Mutating an antibody Fv against an ANTAR domain-containing protein

The target, an ANTAR domain-containing protein from Intrasporangiaceae: MEPHVVAGTSPRDGVDTVFGAADDTDDHLTPVETYLLEALERLDAAESRALQLEAALAHSRDIGAAIGILMALRRLTREEAFDDLRRASMARNVKLHLLALEVVETGSISRG

The starting Fv: VH: QVQLLESGAVLARPGTSVKISCKASGFTSPTGGMHWVKQRPGQGLEWIGGNVNVNGQIMYDPKFQGRVTITADTSTSTVFMELSSLRSEDTAVYYCARLTILGSAYWGQGTLVTVSS VL: DIQMTQSPSSLSASVGDRVTITCKASQDISYYLSWYQQKPEKAPKSLIYYTDKLADGVPSRFSGSGSGTDYTLTISSLQPEDFATYYCLQNFATPWTFGGGTKVEIK

Modelled complex:
């Protein structure tokens, strides 16, 4: 590792002794500080994974609900309803889970 | 008591622009997009463009070739259509419609735009 | 673009007649077909959505059917208030496209 007194550690006016230079290689995190930083990183990673799984679950549930609605409205098999939803998604250039959400919103509510 | 209320009739000269509005009220949750539909005198209905998904993506019929801009102000539940470089064939009634994914619709009362020199 | 061919363009019928209007799509639209009624100088009104679902407040004499490319609006017993122009709409693929309309006149 380079033993450097980076710009901020040089004596500002040259009158002071070289206090800062002696400490440039001894800056370490304490064991407690290291533990806390690693714990925060693990927590952040776990939260990110949880959010990704929650999103995937929500998408899957919306798609399943939309399939059920189309099956009921059209007397389709599960596979036929999924294929219908997929083809509509492609024809509209809309992600499947977003189209599914809209089917759920319109198909489950008696609104004019 | 859902309602779509459009702005008033417009008289415009060729080559200018017009911006019309559509205010939605009484809708508890958006379930479909907001769309604009053109009807020339004595003619049929023609889709101009609208919001085709929940994320607010606006799509246009290519026939309008960048002359139309659709925008929204969600704080006032108002959608706008601006049509530029007006021509005589743009004389029409312009309807806003809230069209659900399955095809049911609420319609505004229509805005007459008259383009004359 | 999906073309919608609506027929007939006009018809005359008597009160009580069964009226049938058709729309043919240039490709499969998977039931994403709606019907609207428009009276002179009025905004369109939703009649049927998703092929055969009756819009709120619409009389049961109106019905829809079809699949694939071929769709039909039926008025089982024509009433005087049914004098209007009828349009189909596909909302399967952008751009959304309307049929040319059918003007229903009462003899």
């Amino acid at each position: 590792m380079e033993p450097h007194v980076v710009a901020g550690t040089s004596p500002r006016d040259g009158v002071d002794t070289v206090f800062g230079a002696a400490d440039d290689t001894d800056d370490h995190l304490t064991p407690v500080e290291t533990y806390l930083l690693e714990a925060l990183e693990r927590l952040d990673a776990a939260e990110s994974r949880a959010l990704q799984l929650e999103a995937a679950l929500a998408h899957s549930r919306d798609i399943g609900a939309a399939i059920g609605i189309l099956m009921a409205l059209r007397r389709l098999t599960r596979e036929e309803a999924f294929d219908d939803l997929r083809r509509a998604s492609m024809a509209r250039n809309v992600k499947l889970h977003l189209l599914a959400l809209e089917v759920v919103e319109t198909g489950s509510i008696s609104r004019g | 008591q859902v309602q779509l209320l459009e702005s008033g009739a417009v008289l415009a000269r060729p080559g200018t622009s017009v911006k019309i509005s559509c205010k939605a009220s009484g809708f508890t949750s958006p379930t479909g997009g907001m769309h604009w539909v053109k009807q020339r005198p004595g003619q049929g209905l023609e889709w101009i463009g609208g919001n085709v998904n929940v994320n607010g993506q606006i799509m246009y019929d290519p026939k309008f070739q960048g002359r139309v801009t659709i925008t929204a102000d969600t704080s006032t539940s108002t959608v706008f259509m601006e049509l530029s470089s007006l021509r005589s064939e743009d004389t029409a009634v312009y309807y806003c419609a809230r069209l659900t994914i399955l095809g049911s619709a609420y319609w505004g009362q229509g805005t007459l735009v008259t383009v004359s020199s | 673009d999906i073309q919608m061919t609506q027929s007939p363009s006009s018809l005359s019928a008597s009160v009580g007649d069964r009226v049938t209007i058709t729309c043919k799509a240039s490709q499969d639209i998977s039931y994403y077909l709606s019907w609207y009624q428009q009276k002179p100088e009025k905004a369109p009104k939703s009649l049927i959505y998703y092929t055969d679902k009756l819009a709120d407040g619409v009389p049961s004499r109106f019905s829809g059917s079809g699949s694939g490319t071929d769709y039909t609006l039926t008025i089982s017993s024509l009433q005087p208030e049914d004098f209007a122009t009828y349009y189909c709409l596909q909302n399967f693929a952008t751009p959304w496209t309307f049929g040319g309309g059918t003007k229903v006149e009462i003899k």

The site was mostly helical, with hydrophobic patches among charged side chains. The light chain covered the target's Leu70, Leu73 and Arg74 and the stretch from Asp84 to Arg92, while the heavy chain reached from Arg92 to Arg111. Antibody residues are labelled heavy or light and numbered sequentially along each chain; residues without a chain label are the target's. All structures were computed, so every effect on binding is a prediction rather than a measurement. Each variant was built on the running best, initially the starting Fv, and compared with it.

1. Heavy T31P with heavy I101V left predicted binding unchanged. The proline lost heavy Thr31's packing on Glu105. Heavy Val101, one carbon shorter than isoleucine, gave up packing on Arg92 and Thr106 but still met Leu99, Glu102 and Val103 and kept its backbone hydrogen bond to Arg92. The lost contacts seemed dispensable.

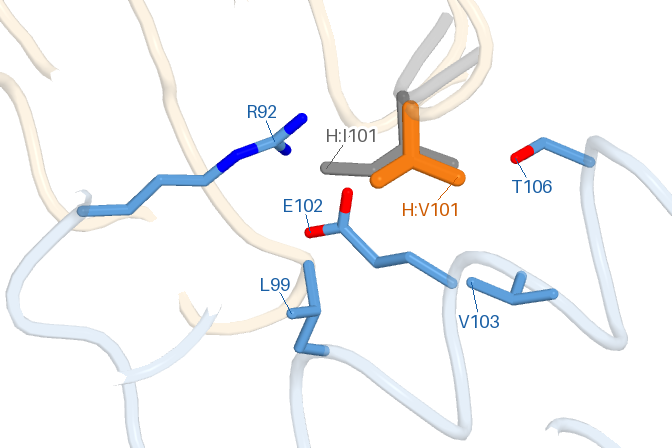
Heavy I101V near the target's Arg92, Leu99, Glu102, Val103 and Thr106, with the old side chain gray, the new one orange and target residues blue. Only one of the repeated predictions is pictured each time, with dashes for its possible hydrogen bonds; the text goes by what most predictions agree on, which may be fewer bonds.

2. Light D56S made no real difference to predicted binding. The aspartate in CDR-L2 had no stable contact and the serine only grazed Arg111, suggesting that this charge mattered little.

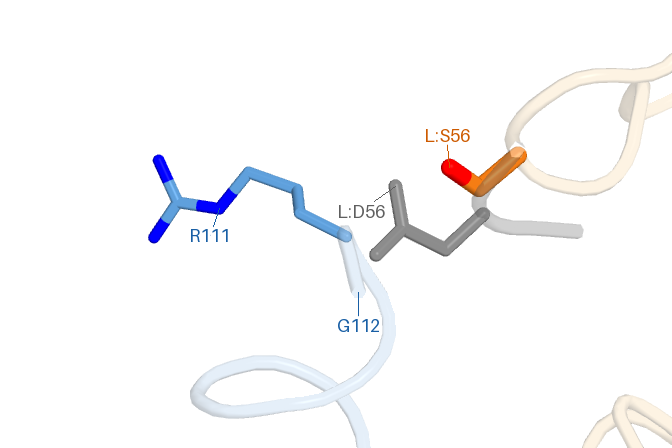
Light D56S with the target's Arg111 and Gly112.

3. Heavy T31R with light A93S sharply reduced predicted binding. The complex could not be modelled reliably, so the new contacts were unknown. Heavy Thr31 had packed on Glu105 and light Ala93 on Ala91. Arginine's bulk, or a hydroxyl against a nonpolar methyl group, might have been responsible.

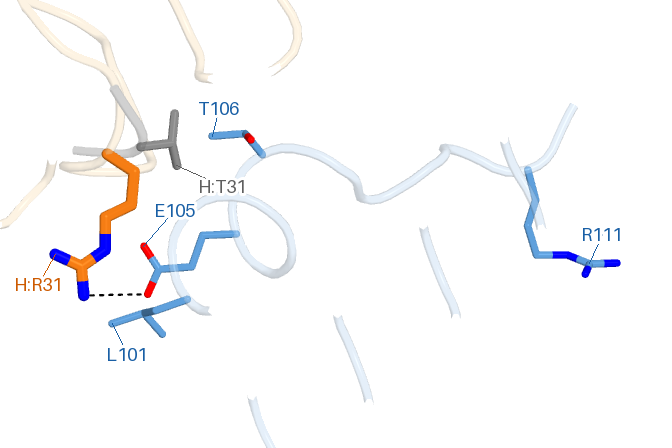
Heavy T31R with the target's Leu101, Glu105, Thr106 and Arg111.

4. With heavy M59E and light S30D, predicted binding was greatly reduced, and no dependable pose emerged. Heavy Met59 had only brushed Arg92, whereas light Ser30 had hydrogen-bonded to both Asp84 and Arg87. An aspartate there would normally be unable to donate a hydrogen bond and could repel Asp84, though the glutamate may also have contributed.

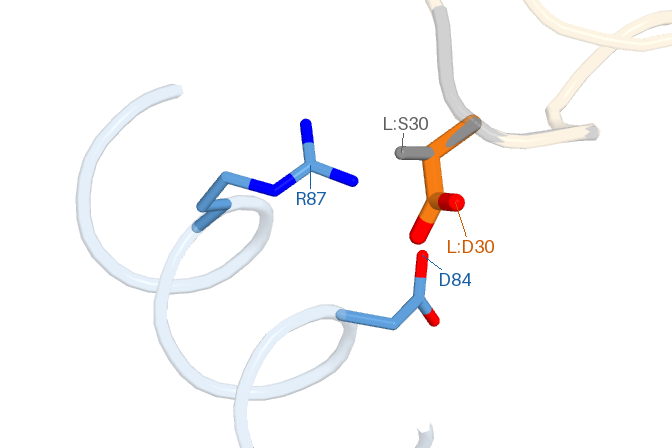
Light S30D superimposed beside the target's Asp84 and Arg87.

5. Heavy S29D and light Y31A reduced predicted binding, leaving the pose uncertain. Heavy Ser29 had no lasting contact, but light Tyr31 had lain against Arg74. Aromatic rings pack well on arginine, so losing this one was a plausible cost.

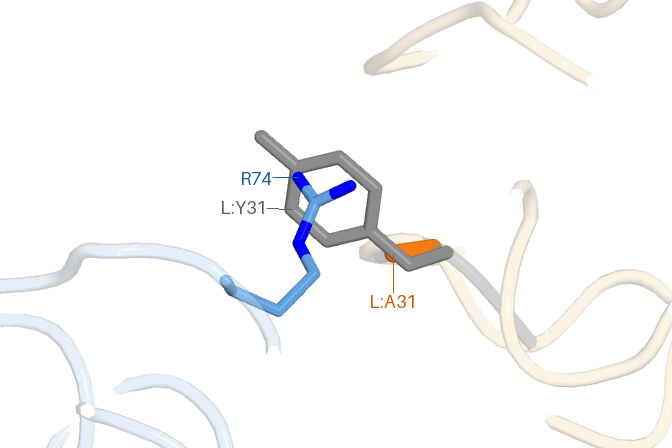
Light Y31A with the target's Arg74.

6. Predicted binding held steady with heavy V52I and light T51S. Heavy Val52's glancing contacts with Val94 and Glu102 disappeared with isoleucine, while light Ser51 skimmed Arg74 as the threonine had. Both conservative changes lay at the margin of the interface.

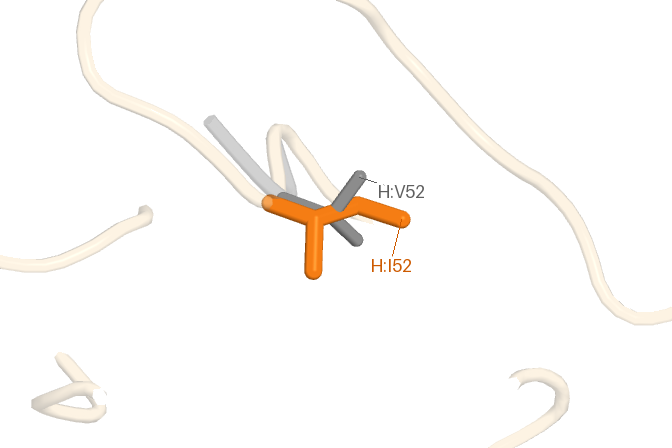
Close-up of heavy V52I.

7. Light T51R with light D56H reduced predicted binding and gave no trustworthy pose. Light Asp56 had lacked a steady partner and had already proved replaceable by serine. The likelier difficulty was at light position 51, where a long, positive side chain replaced a small one beside Arg74.

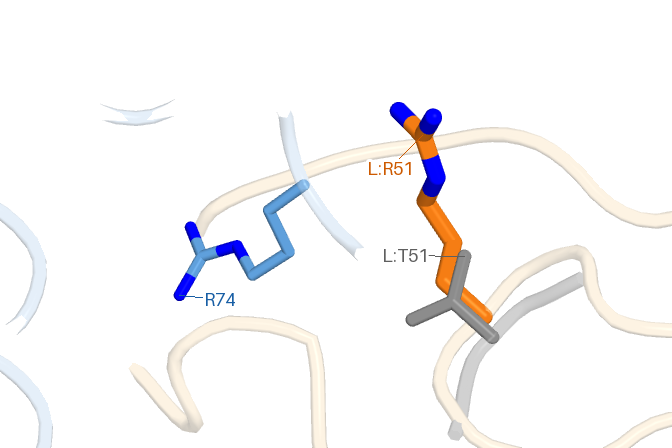
Light T51R with the target's Arg74.

8. Combining heavy L102T with light A93Y reduced predicted binding. Heavy Leu102 in CDR-H3 had lightly touched Leu73 and Thr106, and light Ala93 had packed on Ala91. Threonine offers less hydrophobic surface and tyrosine needs far more room, but without a reliable model neither explanation could be checked.

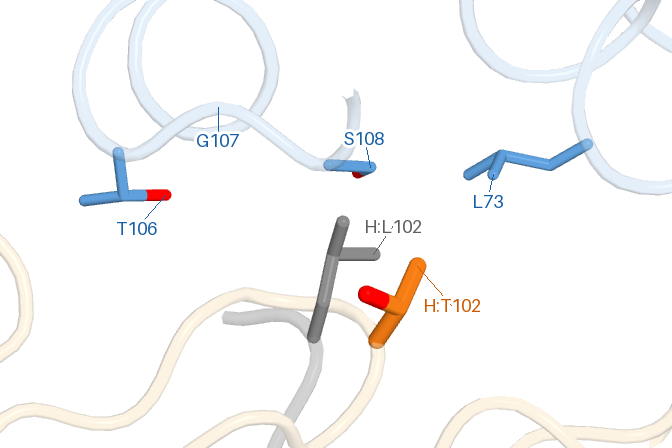
Heavy L102T with the target's Leu73, Thr106 and Gly107.

9. For heavy T31V with light D28G, predicted binding was reduced and the pose unresolved. Valine preserves the shape with which heavy Thr31 had met Glu105, whereas glycine cannot make light Asp28's salt bridge to Arg87. That charge pair looked the more serious loss, although it was not tested alone.

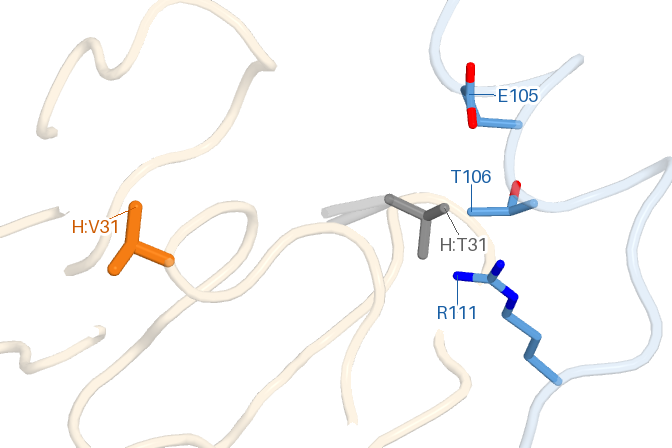
Heavy T31V superimposed beside the target's Glu105, Thr106 and Arg111.

10. Light Y32F with light W96F improved predicted binding, and this variant became the running best. Light Phe32 kept the tyrosine's packing on Ala88 but left Arg92, while light Phe96 packed on Arg92 as tryptophan had. Light Thr94 gained a backbone-to-backbone hydrogen bond with Ala91, light Ser30 now packed on Asp84, and light Lys53 no longer sat close to the like charge of Arg74. The two smaller, nonpolar side chains may have let the light chain settle better.

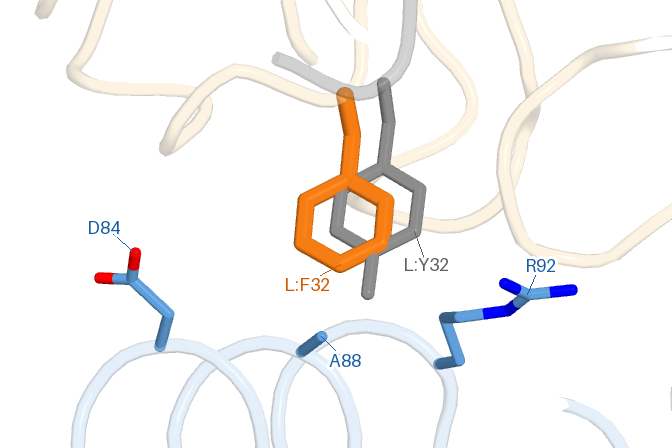
Light Y32F with the target's Asp84, Ala88 and Arg92.

11. Light F92W and light A93S greatly reduced predicted binding, with no credible pose. Light Phe92 had fitted against Arg87, Ala88 and Ala91, where tryptophan might have been too large. However, light A93S had also accompanied the steep decline in variant 3, so the serine was equally suspect.

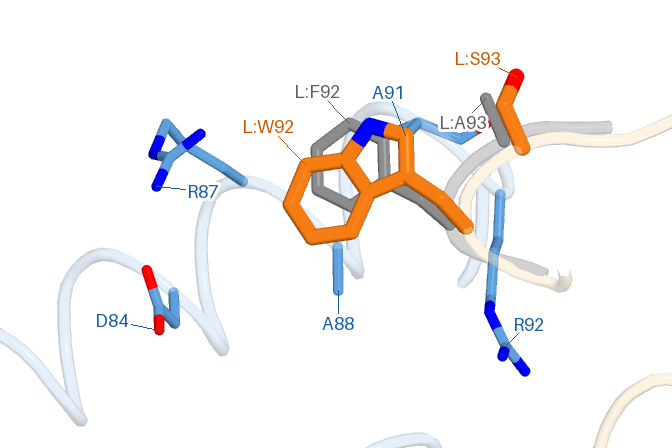
Light F92W and A93S with the target's Arg87, Ala88, Ala91 and Arg92.

12. Light Y50R with light F92S reduced predicted binding severely, and the Fv could not be placed with confidence. Light Tyr50 had covered Leu70, Leu73 and Arg74, with a backbone hydrogen bond to Arg74, and light Phe92 had covered Arg87, Ala88 and Ala91. Removing both rings probably stripped away much packing, while adding a positive charge near Arg74.

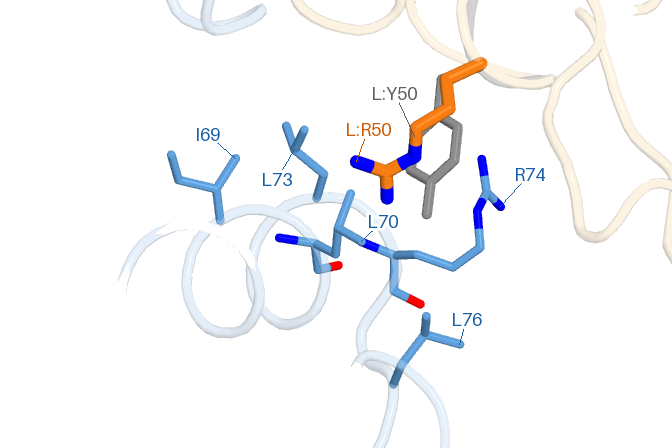
Light Y50R superimposed beside the target's Leu70, Leu73 and Arg74.

13. Heavy N53D alone improved predicted binding and was carried forward. The asparagine in CDR-H2 had packed on Val94, and the similarly shaped aspartate met both Val94 and Leu98. The loop may have seated more closely, but no salt bridge appeared, and the contacts did not explain why a charge helped.

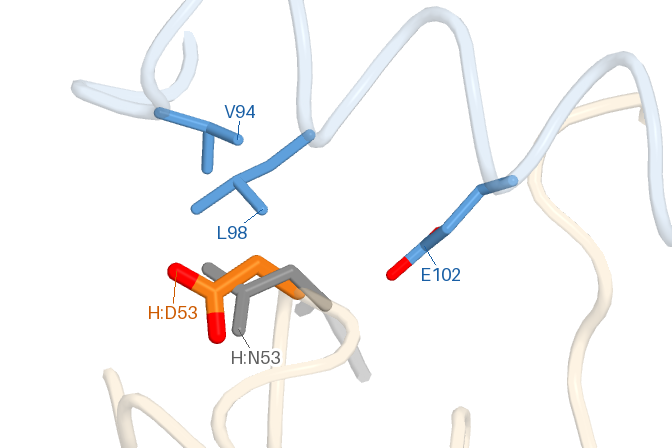
Heavy N53D with the target's Val94, Leu98 and Glu102.

14. Heavy D53N, a reversion, together with heavy N55E left predicted binding about the same. Heavy Asn53 lost Val94, kept Leu98 and made a backbone hydrogen bond to Glu102; heavy Glu55 packed on Leu98 as asparagine had. Moving the negative charge along the loop may have offset the reversion. The running best kept heavy Asp53.

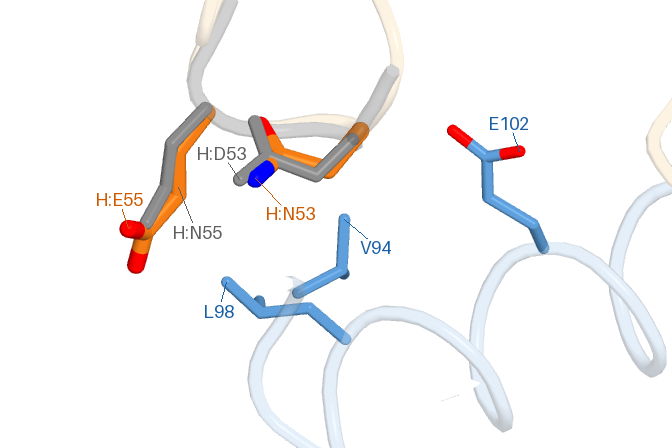
Heavy D53N and N55E with the target's Val94, Leu98 and Glu102.

15. Predicted binding was essentially unchanged by heavy T28Y with light N91Q. Heavy Thr28 had by now no stable contact, and the tyrosine merely brushed Arg111 and Gly112. Light Gln91 preserved the backbone hydrogen bond to Arg92. Heavy Asp53 lost Val94 and heavy Ile101 lost its bond to Arg92, with no evident net cost.

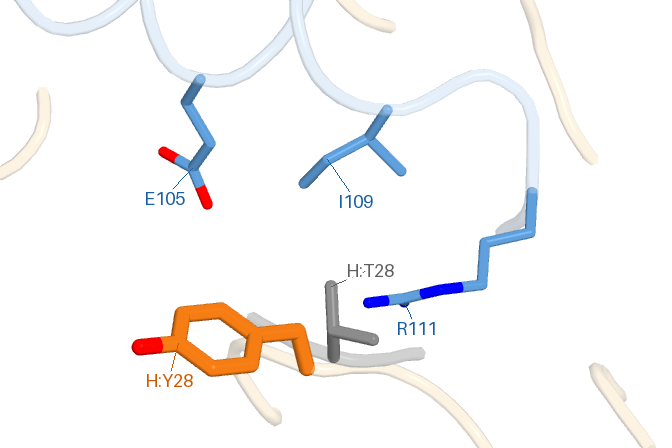
Heavy T28Y with the target's Glu105, Ile109 and Arg111.

16. Heavy I101T with light D52Y greatly reduced predicted binding. Heavy Thr101 retained Leu99, Val103 and its backbone bond to Arg92, but traded packing on Arg92 and Glu102 for a hydrogen bond to Glu102. Light Tyr52 replaced the salt bridge to Arg74 with packing and hydrogen bonds to the backbone of Leu73 and Arg74, while light Tyr50 and light Lys53 lost their bonds there. Heavy Leu102 gained Leu70. The new contacts apparently could not compensate for a lost charge pair, a more polar CDR-H3, or both.

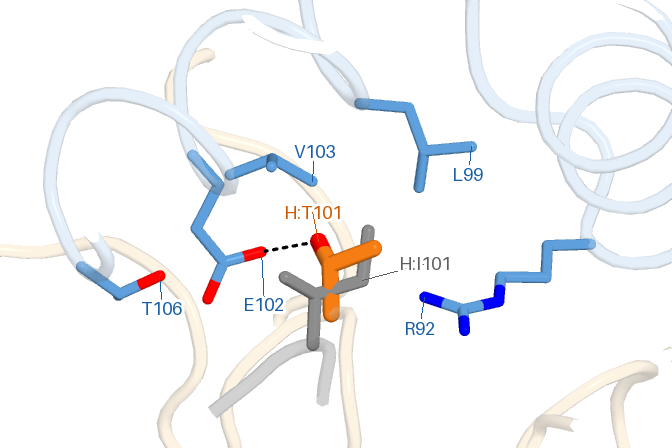
Heavy I101T with the target's Arg92, Leu99, Glu102 and Val103.

17. Light Y50G with light N91L also reduced predicted binding steeply. Both positions kept their backbone hydrogen bonds, to Arg74 and Arg92 respectively, but glycine lost all the ring's packing on Leu70, Leu73 and Arg74. Light Tyr31 gained contacts with Asp84, while light Ser30 stopped packing on it, heavy Asp53 left Val94 and heavy Ile101 left Glu102. The uncovered hydrophobic patch seemed the likeliest cause, though the leucine's share was unknown.

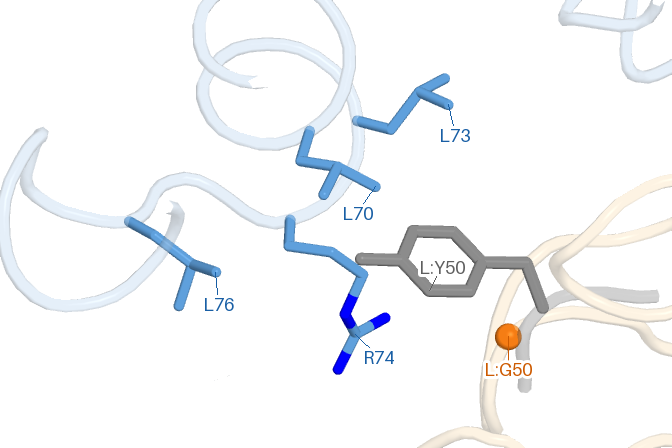
Light Y50G with the target's Leu70, Leu73, Arg74 and Leu76.

18. Heavy G103D with light T51A improved predicted binding, giving a new running best. The glycine had no stable contact, but heavy Asp103 formed a salt bridge with Arg111; light Ala51 still only grazed Arg74. Heavy Leu102 gained packing on Leu73 and Val103, while heavy Ile101 left Val103 and switched its backbone bond from Arg92 to Glu102. The salt bridge and repacked CDR-H3 offered a plausible explanation, though neither mutation was isolated.

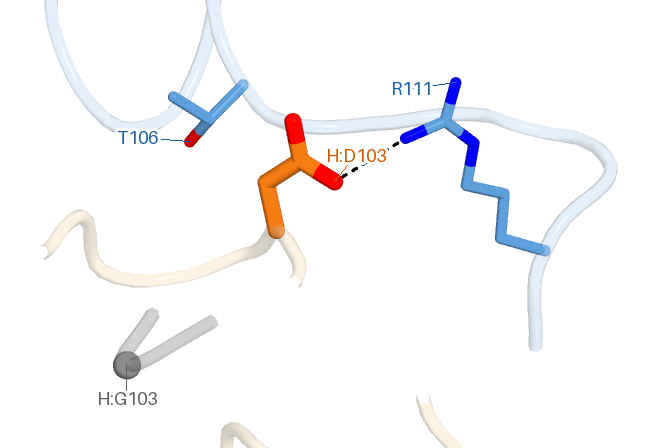
Heavy G103D superimposed beside the target's Thr106 and Arg111.

The best design overall carried heavy N53D and G103D with light Y32F, T51A and W96F. Its predicted binding was greatly improved over the start, although the modelled interface was only moderately certain.

The final Fv: VH: QVQLLESGAVLARPGTSVKISCKASGFTSPTGGMHWVKQRPGQGLEWIGGNVDVNGQIMYDPKFQGRVTITADTSTSTVFMELSSLRSEDTAVYYCARLTILDSAYWGQGTLVTVSS VL: DIQMTQSPSSLSASVGDRVTITCKASQDISYFLSWYQQKPEKAPKSLIYYADKLADGVPSRFSGSGSGTDYTLTISSLQPEDFATYYCLQNFATPFTFGGGTKVEIK

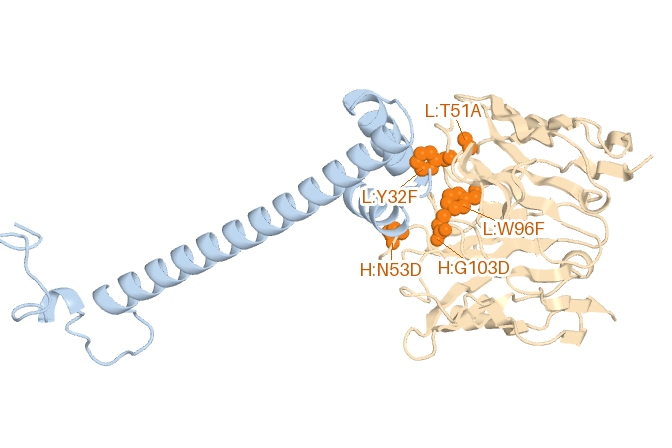
The whole final complex, with the target pale blue, the binder pale orange and the side chains that differ from the start as orange spheres.

Overall, the predictions favored acidic partners for three target arginines: light Asp28 for Arg87, light Asp52 for Arg74 and heavy Asp103 for Arg111. They favored aromatic packing from light Tyr50 over Leu70 and Leu73, light Tyr31 against Arg74, and light Phe92 across Arg87, Ala88 and Ala91, with phenylalanines at light 32 and 96 meeting Ala88 and Arg92. Hydrophobic side chains at heavy 101 and 102 suited the surface around Leu99 and Val103, and heavy Asp53 suited the edge at Val94 and Leu98. Small residues were preferred at light 30, a serine bridging Asp84 and Arg87, and at light 93, an alanine against Ala91.

The predictions argued against positive charge beside Arg74, negative charge beside Asp84, replacing light Ala93, and giving up the contacting rings or salt bridges. These cautions all came from paired mutations, so each was an inference about which change mattered.